Designing a minibinder against exocyst complex component 7

The target was exocyst complex component 7 from Neoptera, possibly a single domain of it. The exocyst tethers secretory vesicles to the plasma membrane. The site was a largely helical surface, rich in hydrophobic side chains and bordered by loops.

Target sequence: MLAIYMRKVLAQLNFALRNKSEQYPDALKAIFLLNNTLYLLQGLQRSGLLDVLMLAEPECEANYRDMIQEHKNAYLQSWNKLLAHTVLDEPLPAKLRDKDRQMLKDKFSSFNREWEEISRVQRGYSVPDAELREALKRDNKQALLPRYSALHERAAALPFSKNPDKYVKYTPVQIAAQLDGYFDEAA

Starting binder, 65 residues: MKLSEKDREKAKSFLKRMFDEPIEEAKKKGYGDDEEGYPIYSGRGFTSLRFLLKNKKKVIKILFS

Predicted starting complex, target first:
């Protein structure tokens, strides 16, 4: 009885949230859906309605947690364009050619430009749930730091520029520190 | 269709958290009807007072009509 009504309510709310989210850029869309889907699940838990739904549909909670993970994965895809600038298509030779030095310069310049743009946009995003907020910070570090650290370490070992500071603007520690500041802005 | 008293209390608790609390916060902060930025339902990617009120009416119709 109540479970039938609540399934209709949840269908309406999920539709309203997804429809509202279409006006947002992809990363903000993912954060919006993530925040609100978690808030909805917590509302079902606190009210006792999740228990009612689970009697009729034992997978209900798992389905919501899958949706939350889907939204987390969609948000993490926002780094793909940045991370493309850390990819080396071929191993670098022991002795750098001019094209190797220019390629490294281009990767850092492109990374810096994209990083600064993403940071400008995403530093304003909010994640009110503390556990989710800290999980997203860890996920961002896991997505970025292994790849950027590998590129950064290669550049530190190679004489690709007379002015390496022009290209290597950020250390991995600085990137991590900036990521730790994400999502803390109050709504 | 009629809900039991126990089920009505669960539904009211859900409505309070999902709508009444965010609506009250938006009004306390002085947000206009279409202004986005309400924290509980949206974070920074955001709903408006109009969105909350519209969807509250729809949910009440489903649960209590």

In the binder's first helix, Phe14 sat among target Met6, Leu13, Leu40, Gly43, Leu44 and Leu49. A long binder loop passed target Tyr24, Phe32 and Tyr39, and the second helix followed the target from Lys8 to Lys20.

Each candidate was made from the best design so far, called the parent, and compared with it. Substitutions always refer to the binder. All structures and changes in binding came from computation, not experiment.

1. I40P with T47V made the modelled interaction stronger. In the binder loop, Pro40 gave up isoleucine's contact with target Tyr39 and formed a backbone-to-backbone hydrogen bond with target Ala187. Val47 stayed against target Phe32 and added a backbone hydrogen bond to target Asn36, while binder Tyr38 gained target Tyr39 and Pro128. Proline may have stiffened the loop, and valine may have suited an aromatic neighbour better than polar threonine, but their effects could not be separated. Both were carried forward.

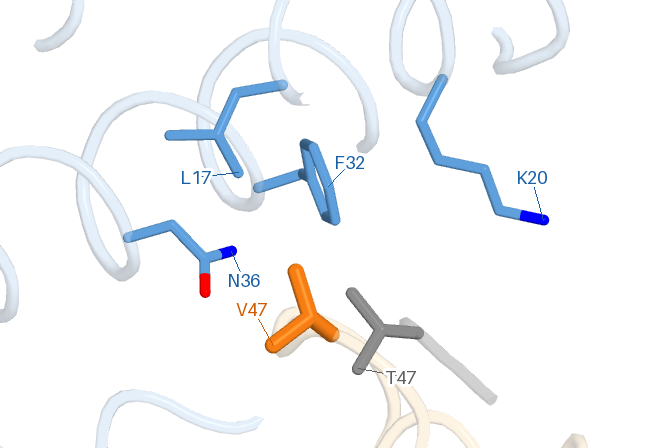
T47V, with the old side chain in gray, the new one in orange, and target Leu17, Lys20, Phe32 and Asn36 in blue. Dashes in these pictures mark polar contacts in a single prediction; the text follows the consensus of the predictions, so the two can differ.

2. With L3K and F46L, predicted affinity was far lower. Near the binder's N terminus, Leu3 had touched target Leu2, whereas lysine found no steady partner. In the long loop, Phe46 had rested on target Asn36 and Tyr39, but leucine only grazed Phe32 and Asn36. Lost hydrophobic contact at both places was a plausible cause.

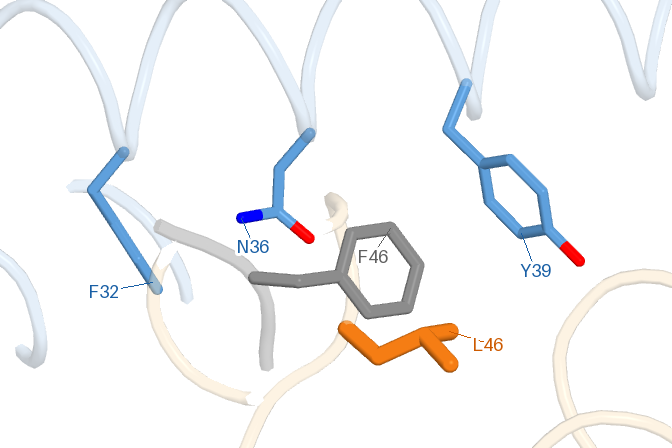
F46L beside target Phe32, Asn36 and Tyr39.

3. Y41E and F46Y were together expected to hurt binding. Glutamate lost the contacts that binder Tyr41 had made with target Pro128 and Ala186, nonpolar residues with little to offer a carboxylate. Tyr46 kept target Asn36 and Tyr39 and added Asn35 and Pro128. That wider reach apparently did not offset the losses, which included binder Tyr38 leaving target Tyr39 and Pro128.

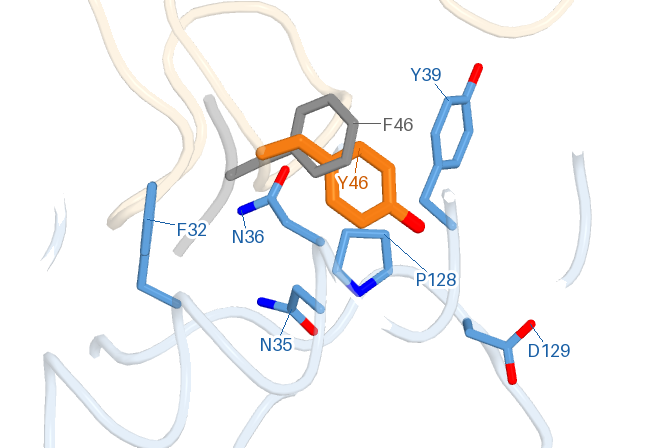
F46Y among target Phe32, Asn35, Asn36, Tyr39 and Pro128.

4. The candidate carrying K10V and Y41A was less likely to bind, by the model. In the first helix, Val10 kept lysine's contact with target Leu49 and exchanged target Val52 for Leu2. Ala41 lost target Pro128 and Ala186 and merely brushed Ser126. Binder Tyr38 and Pro40 also lost their contacts, suggesting that the Tyr41 ring had helped position the loop.

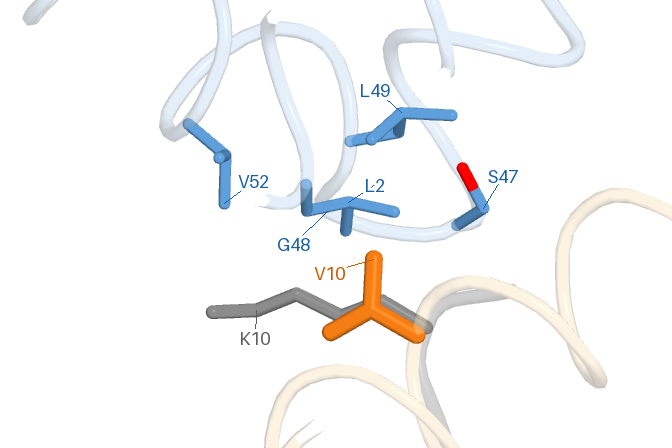
K10V near target Leu2, Leu49 and Val52.

5. K10Y plus F14L was predicted to destabilize the complex. Tyr10 retained target Leu49 and Val52 and added Gly48. Leu14 still reached target Met6 and Leu49, but no longer Leu13, Leu40, Gly43 or Leu44. Although leucine is hydrophobic, it probably could not fill the pocket as the broad phenyl ring had.

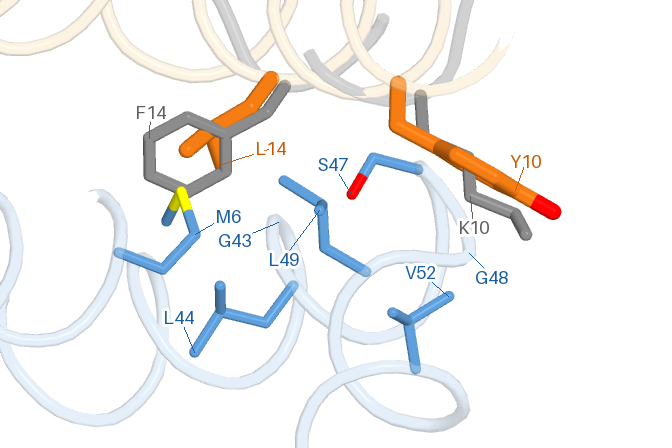
F14L and K10Y with target Met6, Gly43, Leu44, Gly48, Leu49 and Val52.

6. The modelled interaction got weaker with P40W and G43Y. Trp40 lost proline's backbone hydrogen bond with target Ala187 and made no lasting contact. Tyr43 leaned on that alanine, but the backbone bond from binder Gly43 to target Ser126 was gone. Proline and glycine have unusual backbone preferences, so bulky replacements may have disturbed the loop's shape.

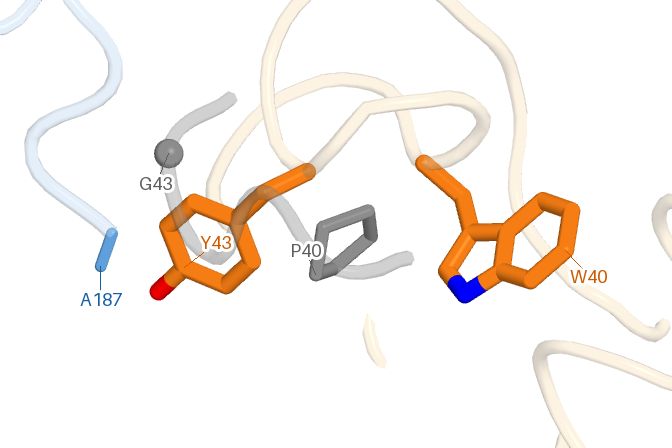
G43Y and P40W near target Ala187, with the old binder laid onto the new pose.

7. K10R and F46P lowered predicted affinity. Arg10 added target Ser47 and Gly48 to lysine's contacts with Leu49 and Val52. Pro46, however, lost target Asn36 and Tyr39, and binder Pro40 no longer bonded to target Ala187. Proline removes both the aromatic ring and a backbone NH, which made the loop substitution the likelier cause.

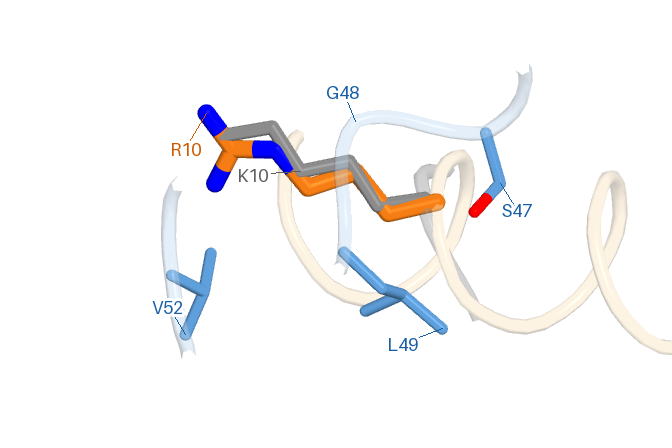
K10R alongside target Ser47, Gly48, Leu49 and Val52.

8. Pairing Y41M with I62Q was expected to hurt. Met41 did not hold target Pro128 and Ala186 as tyrosine had, and binder Tyr38 again lost its partners. In the second helix, Gln62 kept target Val9 but lost Lys8. A flexible chain may have been a poor stand-in for the ring, and a polar amide for isoleucine's nonpolar surface.

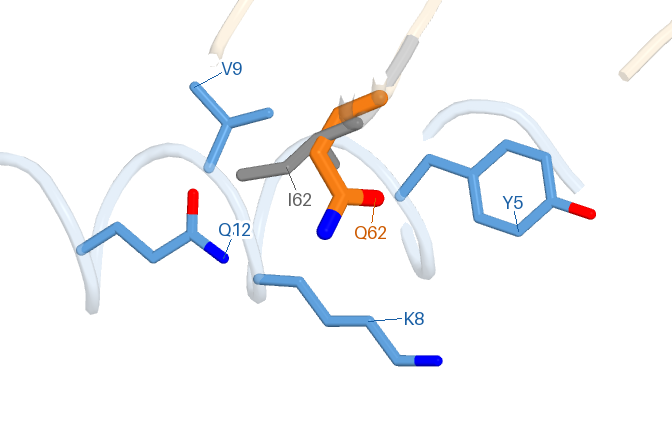
I62Q facing target Tyr5, Lys8, Val9 and Gln12.

9. V59I with I62E left the design far less likely to bind, by the model. Ile59 touched target Val9 and Leu13, just as valine had. Ile62 had lain against target Lys8 and Val9, whereas glutamate only skimmed those residues, Tyr5 and Gln12, without forming a salt bridge. Placing a charge beside target Val9 was probably costly, though the extra bulk at binder position 59 could have contributed.

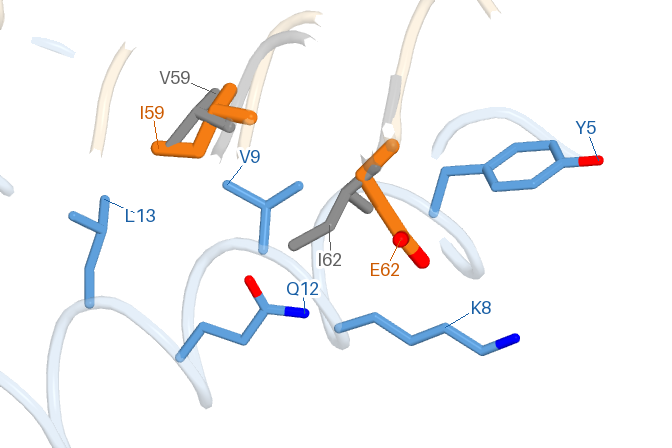
I62E and V59I with target Tyr5, Lys8, Val9, Gln12 and Leu13.

10. R44E and F46T weakened the modelled interaction. Binder Arg44 had contacted target Leu28 and paired its backbone with those of target Gly124 and Ser126, but glutamate kept only a faint touch on Leu28. Thr46 traded packing against target Asn36 and Tyr39 for a backbone hydrogen bond to Tyr24. The loop seemed to have settled differently, showing how side-chain substitutions can cost backbone bonds.

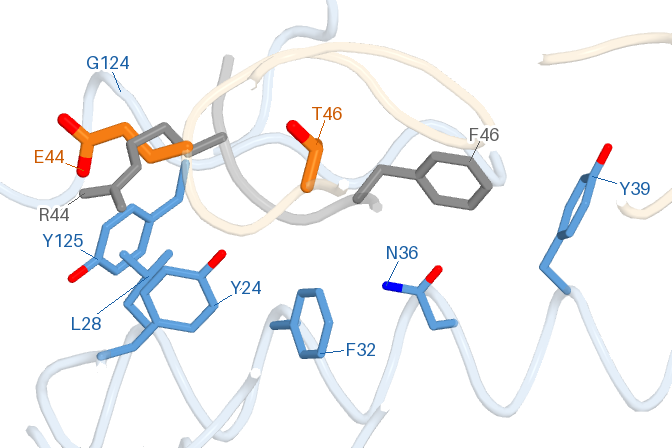
R44E and F46T amid target Tyr24, Leu28, Asn36, Tyr39 and Gly124.

11. S13E and L63N were predicted to destabilize the complex severely. In the first helix, Glu13 lost serine's contact with target Ser47. In the second, Asn63 lost leucine's contact with target Val9 and scarcely reached Tyr5. The binder shifted, and its Glu36 lost a salt bridge with target Lys20. Loosening both helices at once may explain the size of the drop.

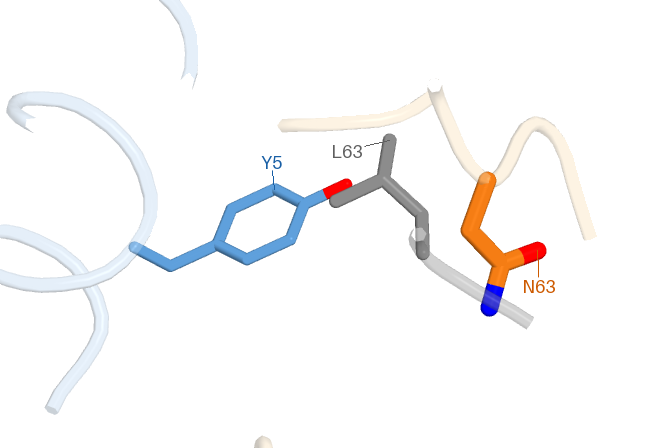
L63N near target Tyr5, with the old binder superimposed on the new pose.

12. After K10R and P22I, binding was much less likely, by the model. In the parent, Lys10 had touched target Leu49 and Val52, and Pro22 in the first helix had touched target Tyr39. This candidate could not be placed reliably, so there were no new contacts to explain the result. Since K10R had still allowed a defined complex in candidate 7, suspicion fell on P22I, without proof.

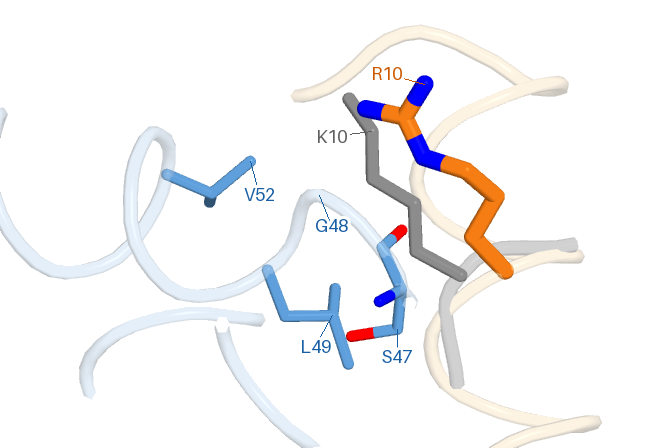
K10R shown with target Ser47, Gly48, Leu49 and Val52.

13. R17S with Y38W left predicted affinity about the same. In the first helix, Ser17 kept the backbone hydrogen bond to target Tyr39 but lost arginine's contact with target Arg46. Trp38 covered target Tyr39 and Pro128, as tyrosine had. Preserving the backbone bond and an aromatic ring may have been enough, or opposing effects may have cancelled. The parent was retained.

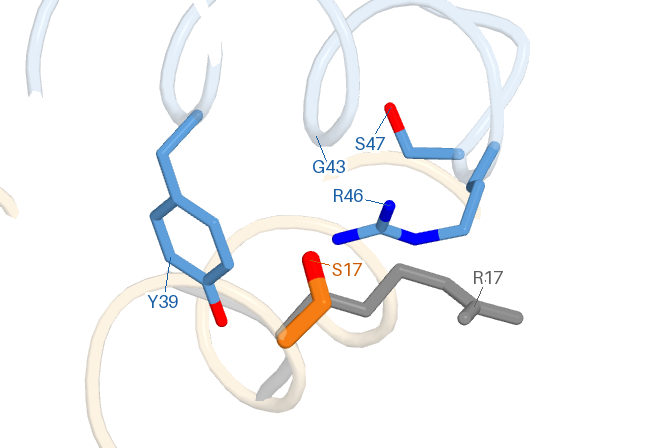
R17S next to target Tyr39, Gly43, Arg46 and Ser47.

14. With K10L and F51W, predicted affinity was higher. Leu10 kept target Leu49, released Val52, and gained Leu2 and Gly48. In the second helix, Trp51 kept phenylalanine's contacts with target Ala16 and Leu17 and extended to Lys20. Binder Met1 and Arg17 also gained hydrogen bonds, to target Tyr5 and the Arg46 backbone respectively. Leucine plausibly suited its nonpolar neighbours, and the larger indole could cover more of the target helix, though neither was tested alone. This candidate became the parent.

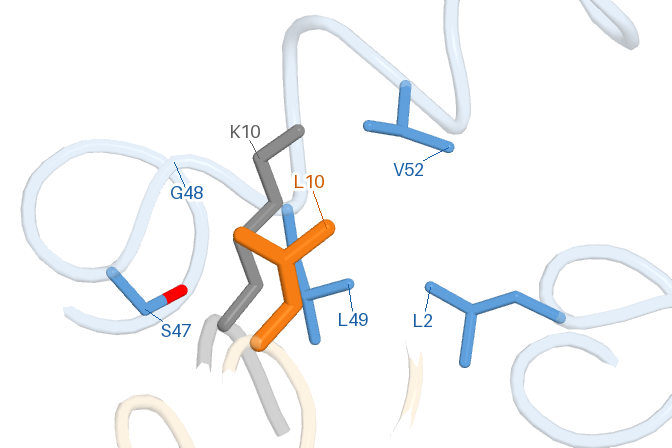
K10L among target Leu2, Gly48, Leu49 and Val52.

15. F46Y and N55Q made the modelled interaction weaker. Tyr46 left target Asn36 and Tyr39 for Phe32 and Ser126, hydrogen bonding to target Tyr24 and the Ser126 backbone. In the second helix, Gln55 exchanged target Leu13 for Ala16 and a hydrogen bond to Gln12. Binder Tyr41 lost target Pro128 and Glu185. The new hydrogen bonds, which must compete with water, may not have repaid the lost packing.

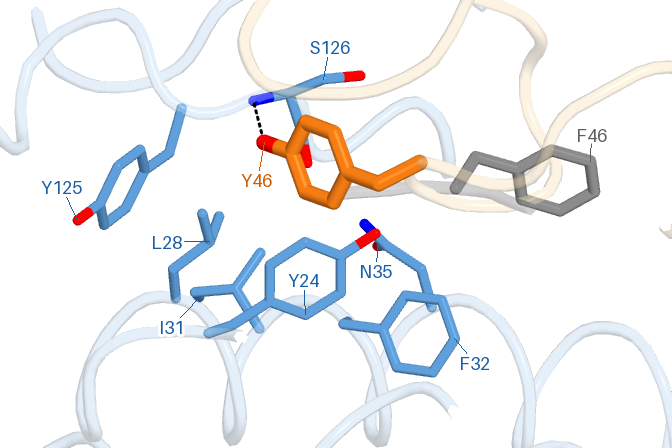
F46Y with target Tyr24, Phe32, Asn35 and Ser126.

16. Combining R17I and F46Y was expected to hurt binding. Ile17 kept the backbone bond to target Tyr39 and the contacts with Arg46 and Ser47. It removed a like-charge pairing with target Arg46, but also a hydrogen bond to that residue's backbone. Tyr46 lost target Asn36 and Tyr39 and only brushed Phe32 and Asn35. These losses apparently outweighed a new salt bridge from binder Glu21 to target Arg46.

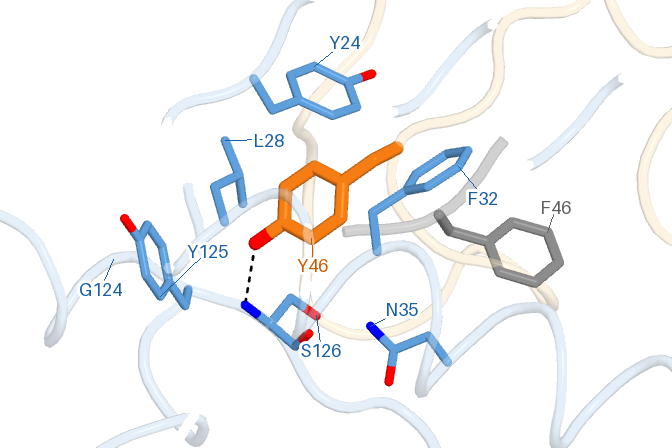
F46Y near target Tyr24, Phe32, Asn35 and Gly124.

17. P39Y plus N55Q was predicted to destabilize the complex. Neither proline nor tyrosine at loop position 39 made steady target contact, and Gln55 again swapped target Leu13 for Gln12 and Ala16. The binder moved, separating its Glu36 from packing against target Tyr24 and its Arg44 from target Leu28. Pro39 may have shaped the loop indirectly, although N55Q could also have been responsible.

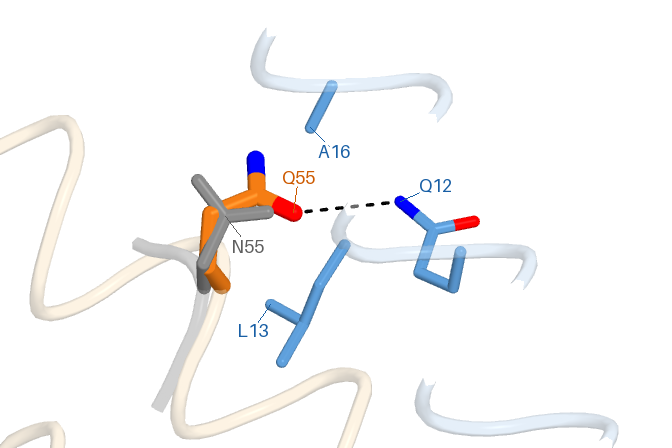
N55Q beside target Gln12, Leu13 and Ala16.

18. F14M and V59T lowered predicted affinity sharply. Like leucine earlier, Met14 reached only target Met6 and Leu49 in the pocket phenylalanine had filled. Thr59 kept target Val9 but lost Leu13. The binder shifted, and its Leu10 came away from target Gly48 and Leu49. Removing the ring while adding a hydroxyl probably undermined the hydrophobic centre of the interface.

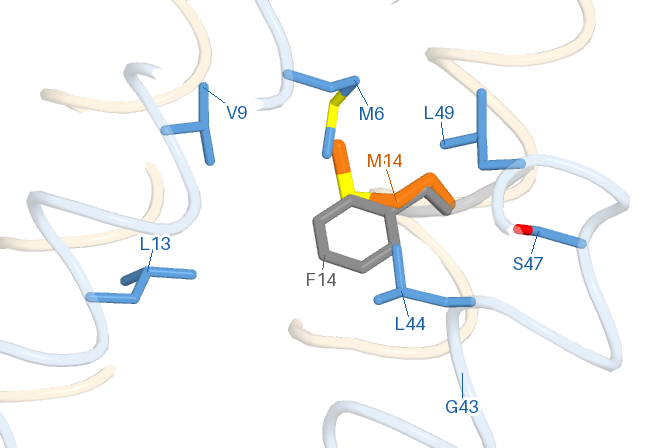
F14M among target Met6, Leu13, Gly43, Leu44 and Leu49.

The best design overall was candidate 14, which carried K10L, I40P, T47V and F51W. Its predicted affinity was higher than that of the starting binder, and its interface was modelled with confidence.

Final binder: MKLSEKDRELAKSFLKRMFDEPIEEAKKKGYGDDEEGYPPYSGRGFVSLRWLLKNKKKVIKILFS

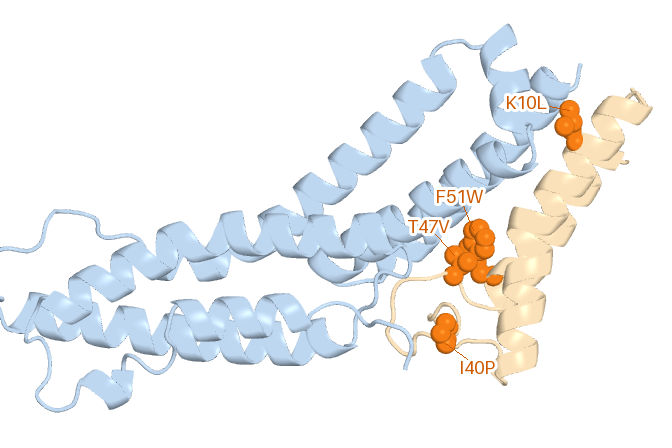
The whole final complex, with the target in pale blue, the binder in pale orange, and side chains that differ from the start as orange spheres.

Because substitutions always came in pairs, the preferences at single positions remained inferences. On the helices, the predictions favored broad hydrophobic coverage. That meant binder Phe14 in the pocket around target Met6, Leu13 and Leu49, and aliphatic residues at binder positions 59, 62 and 63 around target Val9. They also favored Leu10 beside target Leu2 and Leu49, together with Trp51 over target Ala16, Leu17 and Lys20.

In the binder loop, the predictions favored Pro40 together with Val47, Tyr41 against target Pro128, and Phe46 against target Asn36 and Tyr39, with the Arg44 backbone bonded to target Gly124 and Ser126. Tryptophan at binder position 38 was tolerated alongside serine at 17.

They argued against polar or charged residues on the second helix's hydrophobic face, losing the ring at binder position 14, and replacing Tyr41 or Phe46, even with similar side chains. Bulky replacements for binder Pro22, Pro39, Pro40 or Gly43 also appeared only in candidates predicted to bind less well. The model favored added contacts that left the hydrophobic centre and the loop's fit intact.